# Side-chain recognition on a phosphorylase b kinase regulatory subunit

The surface covered in this study belongs to a regulatory subunit of phosphorylase b kinase. It is built mostly from helices, which present aliphatic and aromatic side chains bordered by charged and polar groups. The binder is a helical miniprotein of 89 residues.

Target sequence: MRSRSNSGVRLDGYARLVHQTILCHQNPVTGLLPASYDQKDAWVRDNVYSILAVWGLGLAYRKNADRDEDKAKAYELEQSVVKLMRGLLHCMIRQVDKVESFKYSQSTKDSLHAKYNTKTCATVVGDDQWGHLQLDATSVYLLFLAQMTASGLHIIHSLDEVNFIQNLVFYIEAAYKTADFGIWERGDKTNQGISELNASSVGMAKVIFLALFVPTVG

Starting binder sequence: GFRTLLEIARRLRARNSKFTFAFLFFRATVNVAIAAKNGGSPRLKKTAKILAMIIEDFIDDYDDDDDDDEDLREFKRQFRSFVRRFFNS

Predicted starting complex, target first:
């Protein structure tokens, strides 16, 4: 048995923090994370950002694998990432009619929600309430879906899901072009930097999914 | 500033595929920090701290370059300054 490196000891400490902060709260069926013990609903932005720490730890374990158990740990962390990303996908797929209707209406009432019931993946607020108007949440999801897929995670399982993601990219492109971006984000003056992320994430997702999921048969 | 740090990170990513991972988590850390400052959940502040610690470990992997890569040295300096400012506020 090999001795544990200093990097391995540090990673084991990070794993305890990640478990205590994030993974112990993950719903075992949906993969979703509640916002806190008091706020049981799942927010897209909160979930994606939280699971990035899990993904980063998994990548760190693969890079610094002292033992076969470290590779197994990385795989376990990656499974939790995939589970959360699929949970969010299921939340958005339930709203496919809105994604389609937005082509014609270009209305905030046909925008995707950013907040879902952690147990059911259902929306939890009405289309005219605050929690439904976070356009950046969908952009953040697409950005990291693309990065995770490019790194080798198998989040998207079927052509129907690929088609939904393509439609989601069109949805975000249309939303980005329409009315004042601040209307979509609520509180325009706090939107600094997020607009650049949104545009970059749409472009990157488009390139990666076209390259990875478009059939190569002529 | 932040734009300077982002520019340096882009140049490093273009030259070194191993830096792609650090760049990804650098962008994520900044976005999580902005979200936490703007009334994000208590978990987001802890998540930003965890991400910053992971990035510092990856930066240390690049410390052993005998090449005088000024972009890498400047990135390390500015990133550590950013982390101190964020977590000391």
């Amino acid at each position: 048995m090999r001795s544990r490196s200093n990097s391995g000891v540090r990673l084991d400490g990070y794993a305890r923090l990640v478990h205590q902060t994030i993974l112990c709260h993950q719903n075992p069926v949906t993969g979703l994370l509640p916002a806190s013990y008091d706020q049981k609903d799942a927010w897209v932005r909160d979930n994606v950002y939280s699971i990035l720490a899990v993904w980063g730890l998994g990548l760190a374990y693969r890079k610094n694998a002292d033992r076969d158990e470290d590779k197994a740990k990385a795989y376990e962390l990656e499974q939790s990432v995939v589970k959360l990303m699929r949970g969010l996908l299921h939340c958005m797929i339930r709203q496919v009619d809105k994604v389609e209707s937005f082509k014609y209406s270009q209305s905030t009432k046909d925008s995707l929600h950013a907040k879902y019931n952690t147990k059911t993946c259902a929306t939890v607020v009405g289309d005219d309430q605050w929690g439904h108007l976070q356009l950046d949440a969908t952009s953040v999801y697409l950005l990291f879906l693309a990065q995770m897929t490019a790194s080798g995670l198998h989040i998207i399982h079927s052509l129907d899901e690929v088609n939904f993601i393509q439609n989601l990219v069109f949805y975000i492109e249309a939303a980005y072009k329409t009315a004042d971006f601040g209307i979509w984000e609520r509180g325009d003056k706090t939107n600094q930097g997020i607009s650049e992320l949104n545009a970059s994430s749409v472009g990157m997702a488009k390139v990666i999914f076209l390259a990875l999921f478009v059939p190569t048969v002529g | 500033g932040f734009r300077t740090l982002l520019e340096i990170a882009r140049r490093l990513r273009a030259r070194n595929s191993k830096f792609t991972f650090a760049f990804l988590f650098f962008r994520a850390t900044v976005n999580v920090a902005i979200a936490a400052k703007n009334g994000g959940s208590p978990r987001l502040k802890k998540t930003a701290k965890i991400l910053a610690m992971i990035i510092e470990d990856f930066i240390d992997d690049y410390d052993d370059d005998d090449d005088d890569d000024e972009d890498l040295r400047e990135f390390k300096r500015q990133f550590r300054s950013f982390v101190r400012r964020f977590f000391n506020s």

At the outset, binder helix 2 lies across the target's Y49, L52, W55, G56, L59 and F144, while helix 3 runs over the target's Y14, L17, V18, A53, L57 and A60. Near one end of helix 3, binder R43 forms a salt bridge with target D46. Toward the other, binder D57 and D61 pair with target R10 and K63.

All structures, and the direction of every change in binding, come from computation and have not been checked by measurement. Each design is compared with its parent, the best design up to that point.

## Design 1: F19Y

The F19Y change is predicted to be neutral. This helix 2 position makes no lasting contact with the target as either phenylalanine or tyrosine, so the added hydroxyl has no partner across the interface. The starting binder remains the parent.

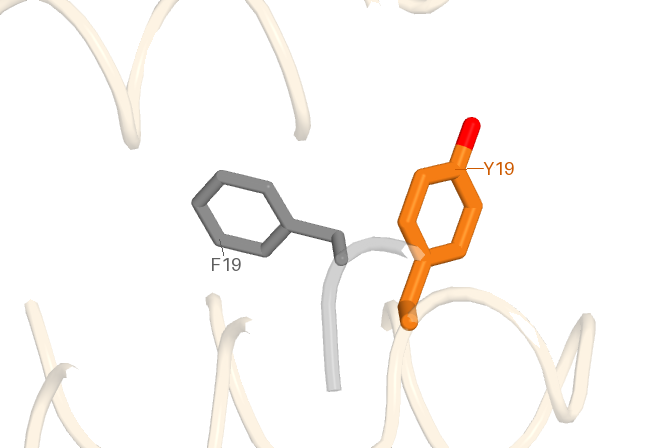
The binder's F19Y change, with the old side chain in gray and the new one in orange; target residues, blue in these close-ups, are too distant to appear. Each close-up shows one of several predicted models, with close polar atoms joined by dashes; the discussion ignores those that don't recur across predictions.

## Design 2: V32E

With V32E, predicted affinity decreases. In the parent, this helix 2 valine rests against the ring of target Y49. The glutamate variant yields no reliable bound arrangement, so its contacts cannot be read. Plausibly, a carboxylate is a poor substitute for a hydrocarbon beside an aromatic face. Valine stays.

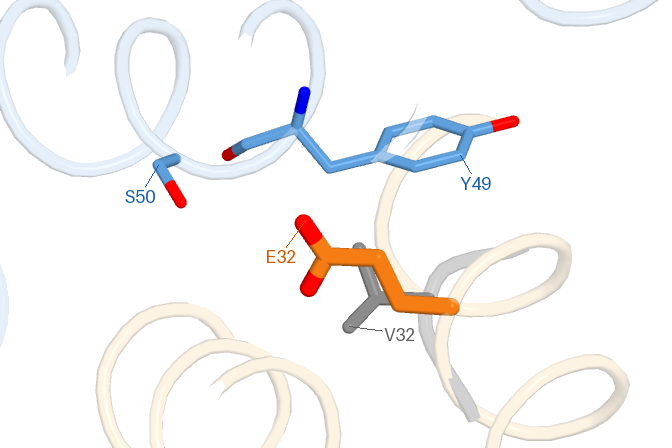
The binder's V32E change beside target Y49 and S50.

## Design 3: A22E, F25L and T47V

Combining A22E, F25L and T47V is predicted to strengthen binding. On helix 2, binder A22 has no regular partner, whereas E22 forms a salt bridge with target K63. Binder F25 spreads over target L52, W55, G56 and L59, and the smaller leucine keeps only G56. On helix 3, T47 merely grazes the target, while valine, similar in shape but without the hydroxyl, settles against target S50 and A53.

Elsewhere, binder F21 gains contact with target A60 and K63, and binder N31 replaces L24 against target F144. The new ion pair, the nonpolar valine and the repacking of helix 2 could each contribute, and their effects cannot be separated. All three changes are carried forward.

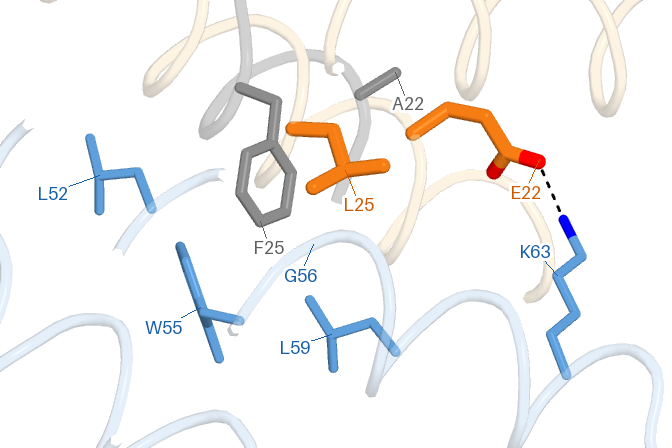
The binder's F25L and A22E changes with target L52, W55, G56, L59 and K63.

## Design 4: A28M

The A28M design outperforms its parent in silico. Alanine at this helix 2 position only brushes target L52 and F144. Methionine extends to lie against target L52 and W55, both of which the binder's position 25 gave up in the previous design. A long, flexible, nonpolar side chain probably fills space that a methyl group leaves empty, and its sulfur is well suited to an aromatic neighbor. This design becomes the parent.

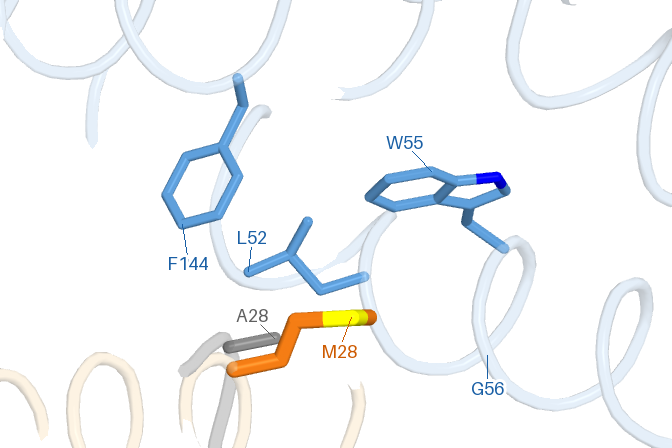
The binder's A28M change among target L52, W55, G56 and F144.

## Design 5: V32A

Shortening V32 to alanine is predicted to weaken binding. The contact with target Y49 becomes marginal, and although binder N31 now meets that ring, it evidently does not compensate. Since both alanine and glutamate fall short of valine, the position appears to need nonpolar bulk, and simply being uncharged is not enough. The parent is kept.

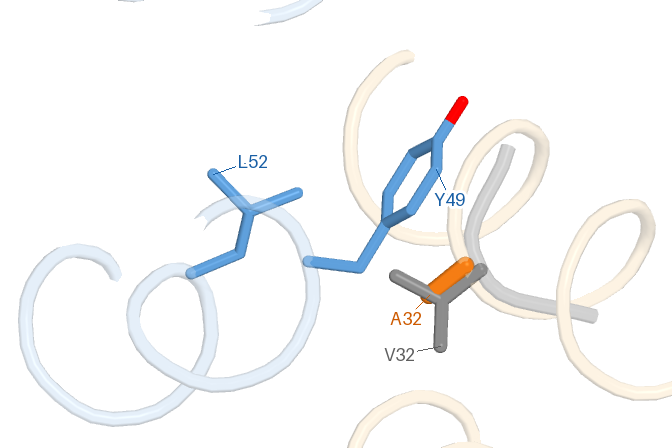
The binder's V32A change near target Y49 and L52.

## Design 6: L44I, M53F and D57R

When L44I, M53F and D57R are made together on helix 3, predicted affinity decreases sharply. Binder L44 lies against target Y49, but isoleucine loses that contact and only skims target D46. F53 keeps methionine's contact with target Y14 and adds R10 and L11. Binder D57 has a salt bridge to target R10 and a hydrogen bond to Y14; arginine gives up both and touches target S7 instead.

The whole binder also shifts, and its F21 leaves target A60 and K63. Reversing the charge next to target R10 is a plausible cause of the decline, but no single change is isolated here. None is kept.

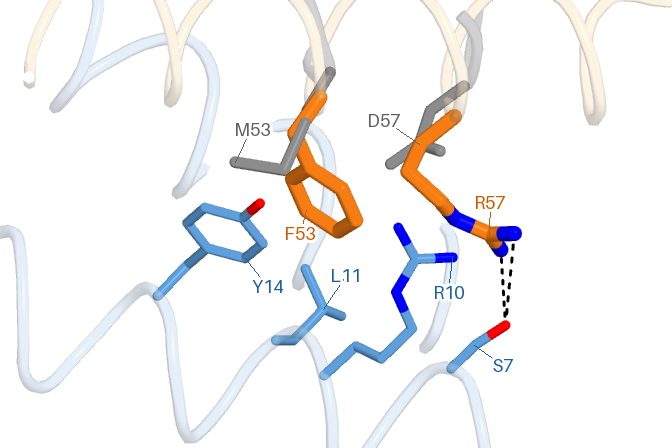
The binder's D57R and M53F changes with target S7, R10, L11 and Y14, the old binder superimposed on the new pose.

## Design 7: T20Q and V30I

The pair T20Q and V30I is predicted to be beneficial. Neither helix 2 position engages the target consistently, before or after, and the only other difference is that binder F58 loses contact with target N64. The contacts therefore do not explain the gain. An effect within the binder is possible, since glutamine generally suits a helix better than threonine does. Both changes pass into the new parent.

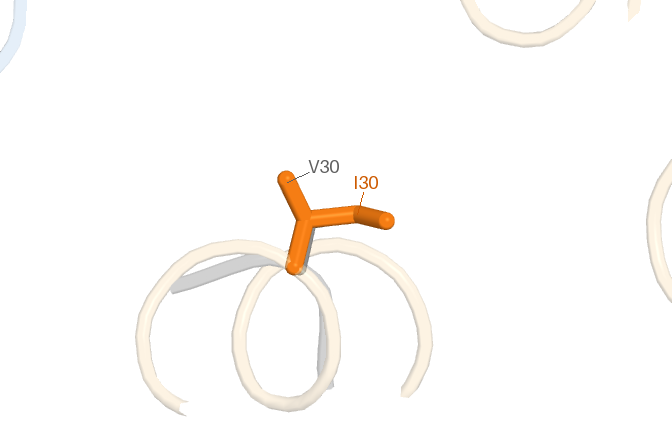
The binder's V30I change, with no target residue near enough to be drawn.

## Design 8: G39Y

G39Y leaves predicted affinity essentially unchanged. The glycine, in the loop between helices 2 and 3, has no stable target contact. Tyrosine reaches out to lie against target R45 and forms hydrogen bonds with R45 and D136. Binder V32 also gains target L52, and binder R43 gains a hydrogen bond to the backbone of target A35.

In exchange, binder S41 loses its hydrogen bond to target D46, and R43 no longer rests against target S50. The gains and losses may simply cancel, and glycine is retained.

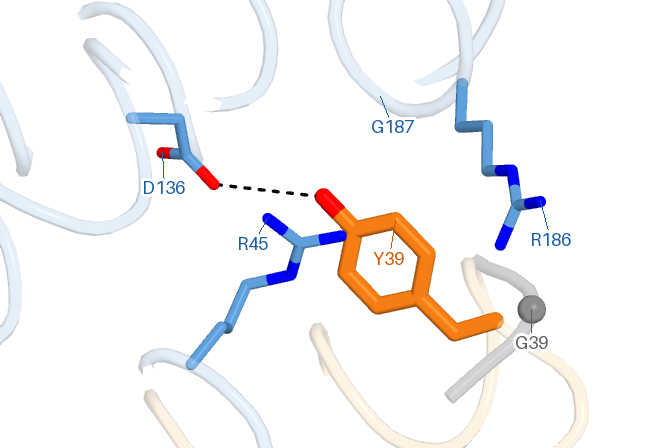
The binder's G39Y change with target R45, D136, R186 and G187.

## Design 9: F21A, G39Y and M53E

A design carrying F21A, G39Y and M53E underperforms in silico. The ring of binder F21 on helix 2 covers target L59, A60 and K63, whereas alanine keeps only a faint contact with K63. Y39 again meets target R45 and D136, with the same trade around the loop. E53 lies against target Y14, as methionine does.

Because G39Y alone is predicted to be neutral, suspicion falls on the lost ring or the new charge, which this design cannot tell apart. The parent stands.

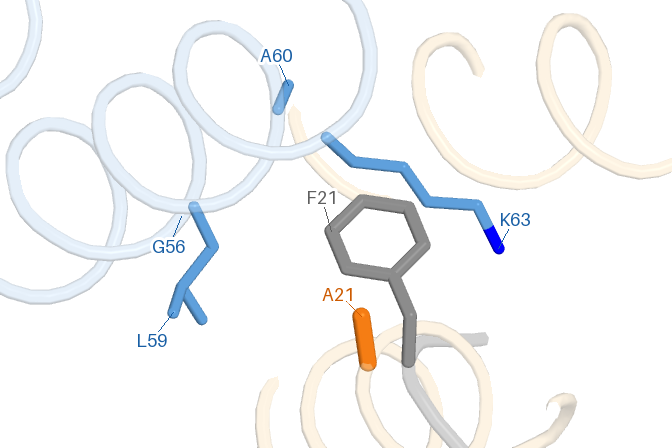
The binder's F21A change facing target G56, L59, A60 and K63.

## Design 10: A35D and F58I

Together, A35D and F58I are predicted to be strongly deleterious. Binder A35, on helix 2, sits against target Y49. Aspartate keeps that contact and adds a salt bridge to target R45. On helix 3, F58 lies over target A60 and K63, but isoleucine scarcely reaches K63 and leaves A60.

The loss of aromatic packing, the cost of shedding water from a carboxylate beside target Y49, or both could be responsible. In either case, a new salt bridge does not guarantee a better prediction. Both changes are dropped.

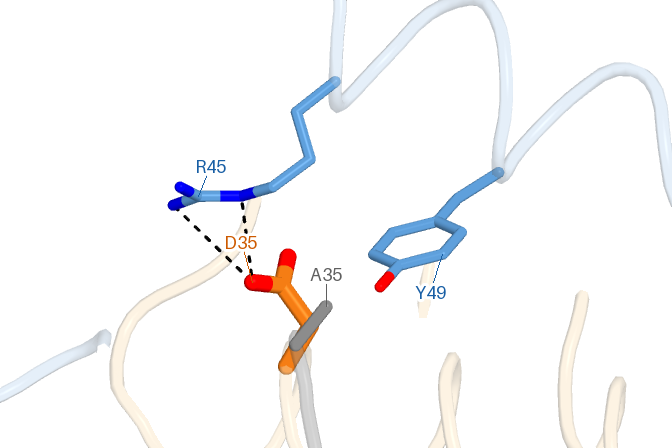
The binder's A35D change next to target R45 and Y49.

## Design 11: F21A

On its own, F21A is predicted to weaken binding. Alanine holds none of the ring's contacts with target L59, A60 and K63. Binder L24 picks up target Q147, while binder D61 loses a hydrogen bond to target S7. This change is thus enough to account for the direction of design 9. The phenyl ring probably matters because it covers nonpolar surface, including the hydrocarbon stem of the lysine, and it stays.

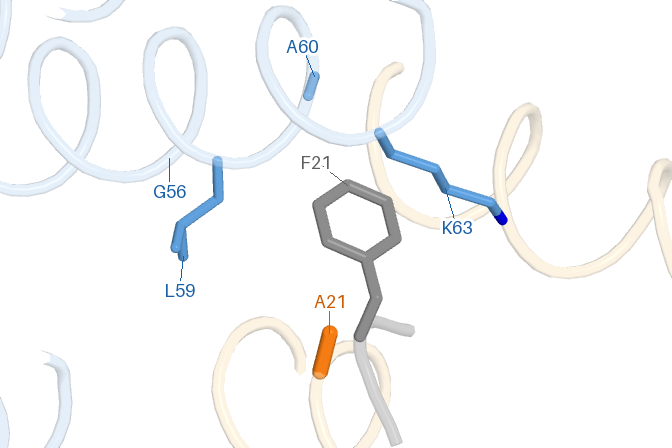
The binder's F21A change, made alone, opposite target G56, L59, A60 and K63.

## Design 12: M53E

The single change M53E is predicted to be neutral. Glutamate and methionine both lie against target Y14. Presumably the methylene groups of glutamate supply the contact while its charge remains in water. This tolerance further points to F21A as the liability in design 9. The parent keeps M53.

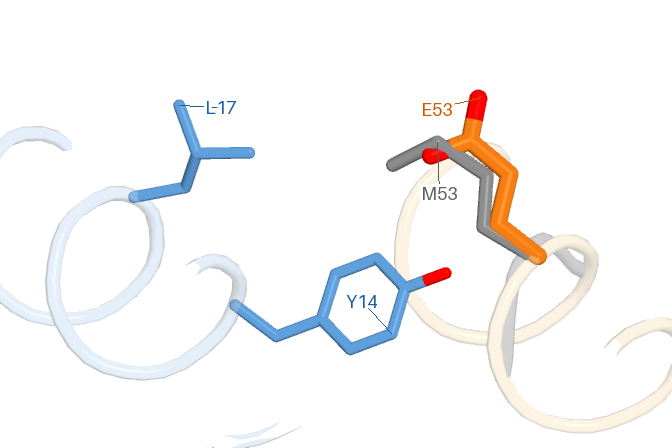
The binder's M53E change alongside target Y14 and L17.

## Design 13: D57F

Predicted affinity decreases with D57F. The phenylalanine touches a broad area, taking in target S7, R10, L11, Y14 and N64, but cannot make aspartate's salt bridge to R10 or hydrogen bond to Y14. Binder D60 takes over pairing with target R10, while binder F21 loses target A60 and binder D61 loses its bond to target S7.

Both replacements tried at position 57 remove the same polar interactions, which suggests that a well-placed carboxylate is worth more here than wider contact. Aspartate is retained.

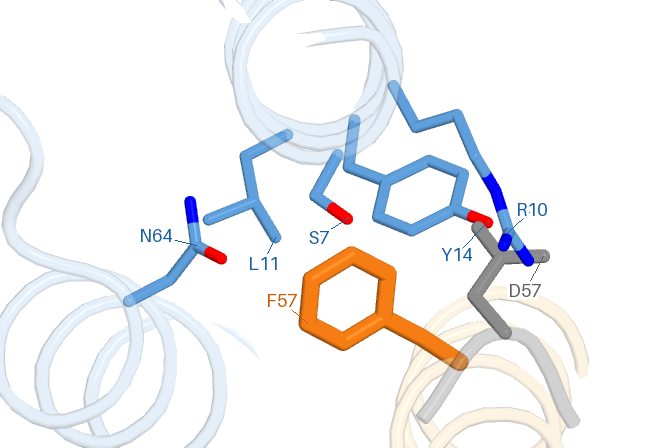
The binder's D57F change among target S7, R10, L11, Y14 and N64.

## Design 14: L51D

L51D is predicted to weaken binding greatly. This helix 3 leucine fits against target L52 and A53, and aspartate keeps only A53. The likely penalty comes from placing a charge on a nonpolar patch with no partner to replace its water. Aspartate is also a poor helix former. The salt bridge from binder E22 to target K63 reappears but does not rescue the design, and leucine stays.

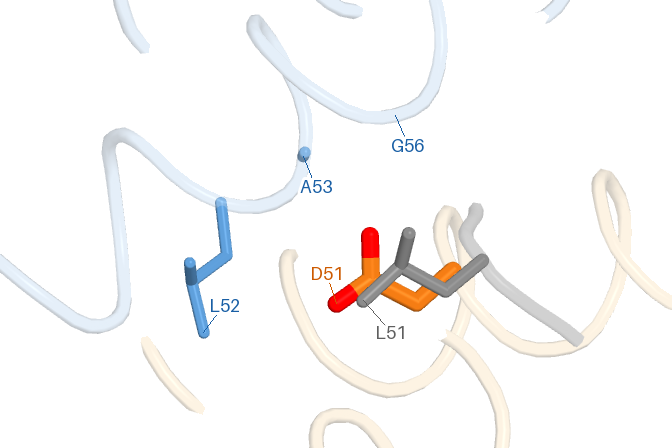
The binder's L51D change against target L52, A53 and G56.

## Design 15: R10L, G39Y and A48F

The combination of R10L, G39Y and A48F performs about as well as the parent in silico. Binder positions 10, on helix 1, and 48, on helix 3, have no persistent target contact with either side chain. Y39 lies against target R45, and once more binder S41 loses its bond to target D46 and binder R43 its packing against target S50. These changes are not adopted.

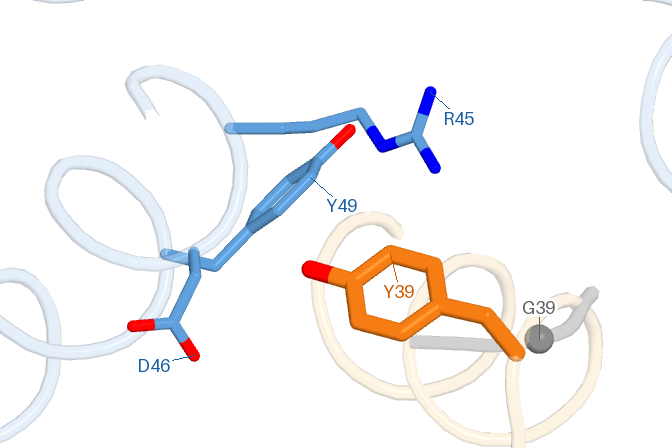
The binder's G39Y change near target R45, D46 and Y49.

## The resulting binder

The best design overall is design 7, which carries T20Q, A22E, F25L, A28M, V30I and T47V. It far outperforms the starting binder in silico, and its interface is modelled with confidence.

Final binder sequence: GFRTLLEIARRLRARNSKFQFEFLLFRMTINVAIAAKNGGSPRLKKVAKILAMIIEDFIDDYDDDDDDDEDLREFKRQFRSFVRRFFNS

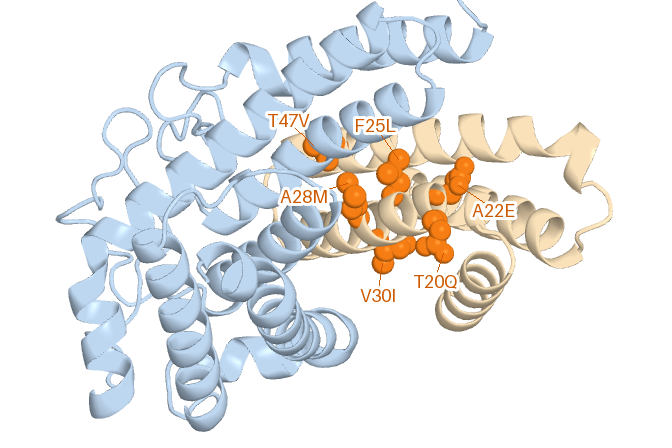
The whole final complex, with the target in pale blue, the binder in pale orange and side chains that differ from the start as orange spheres.

## What this target asks of a binder

The predictions favor nonpolar side chains sized to the surface beneath them. Single changes support an aromatic ring at binder position 21 over target L59, A60 and K63, methionine at 28 against target L52 and W55, valine at 32 against target Y49, and leucine at 51 against target L52 and A53. Binder L25, A35, L44, V47 and F58 also line the modelled interface, but were varied only in combination.

Among polar contacts, the predictions favor aspartate at binder position 57, facing target R10 and Y14. Binder R43 joins target D46, S50 and P34 in the final model, though it was never varied. The salt bridge from binder E22 comes and goes, so its value is uncertain.

The changes to avoid, on this computed evidence, are trimming binder positions 21 or 32 to alanine, putting an acid at 32 or 51, and trading the carboxylate at 57 for bulk. Binder positions 19, 39 and 53 appear more forgiving, and additional contacts are no assurance of higher predicted affinity when they displace existing ones.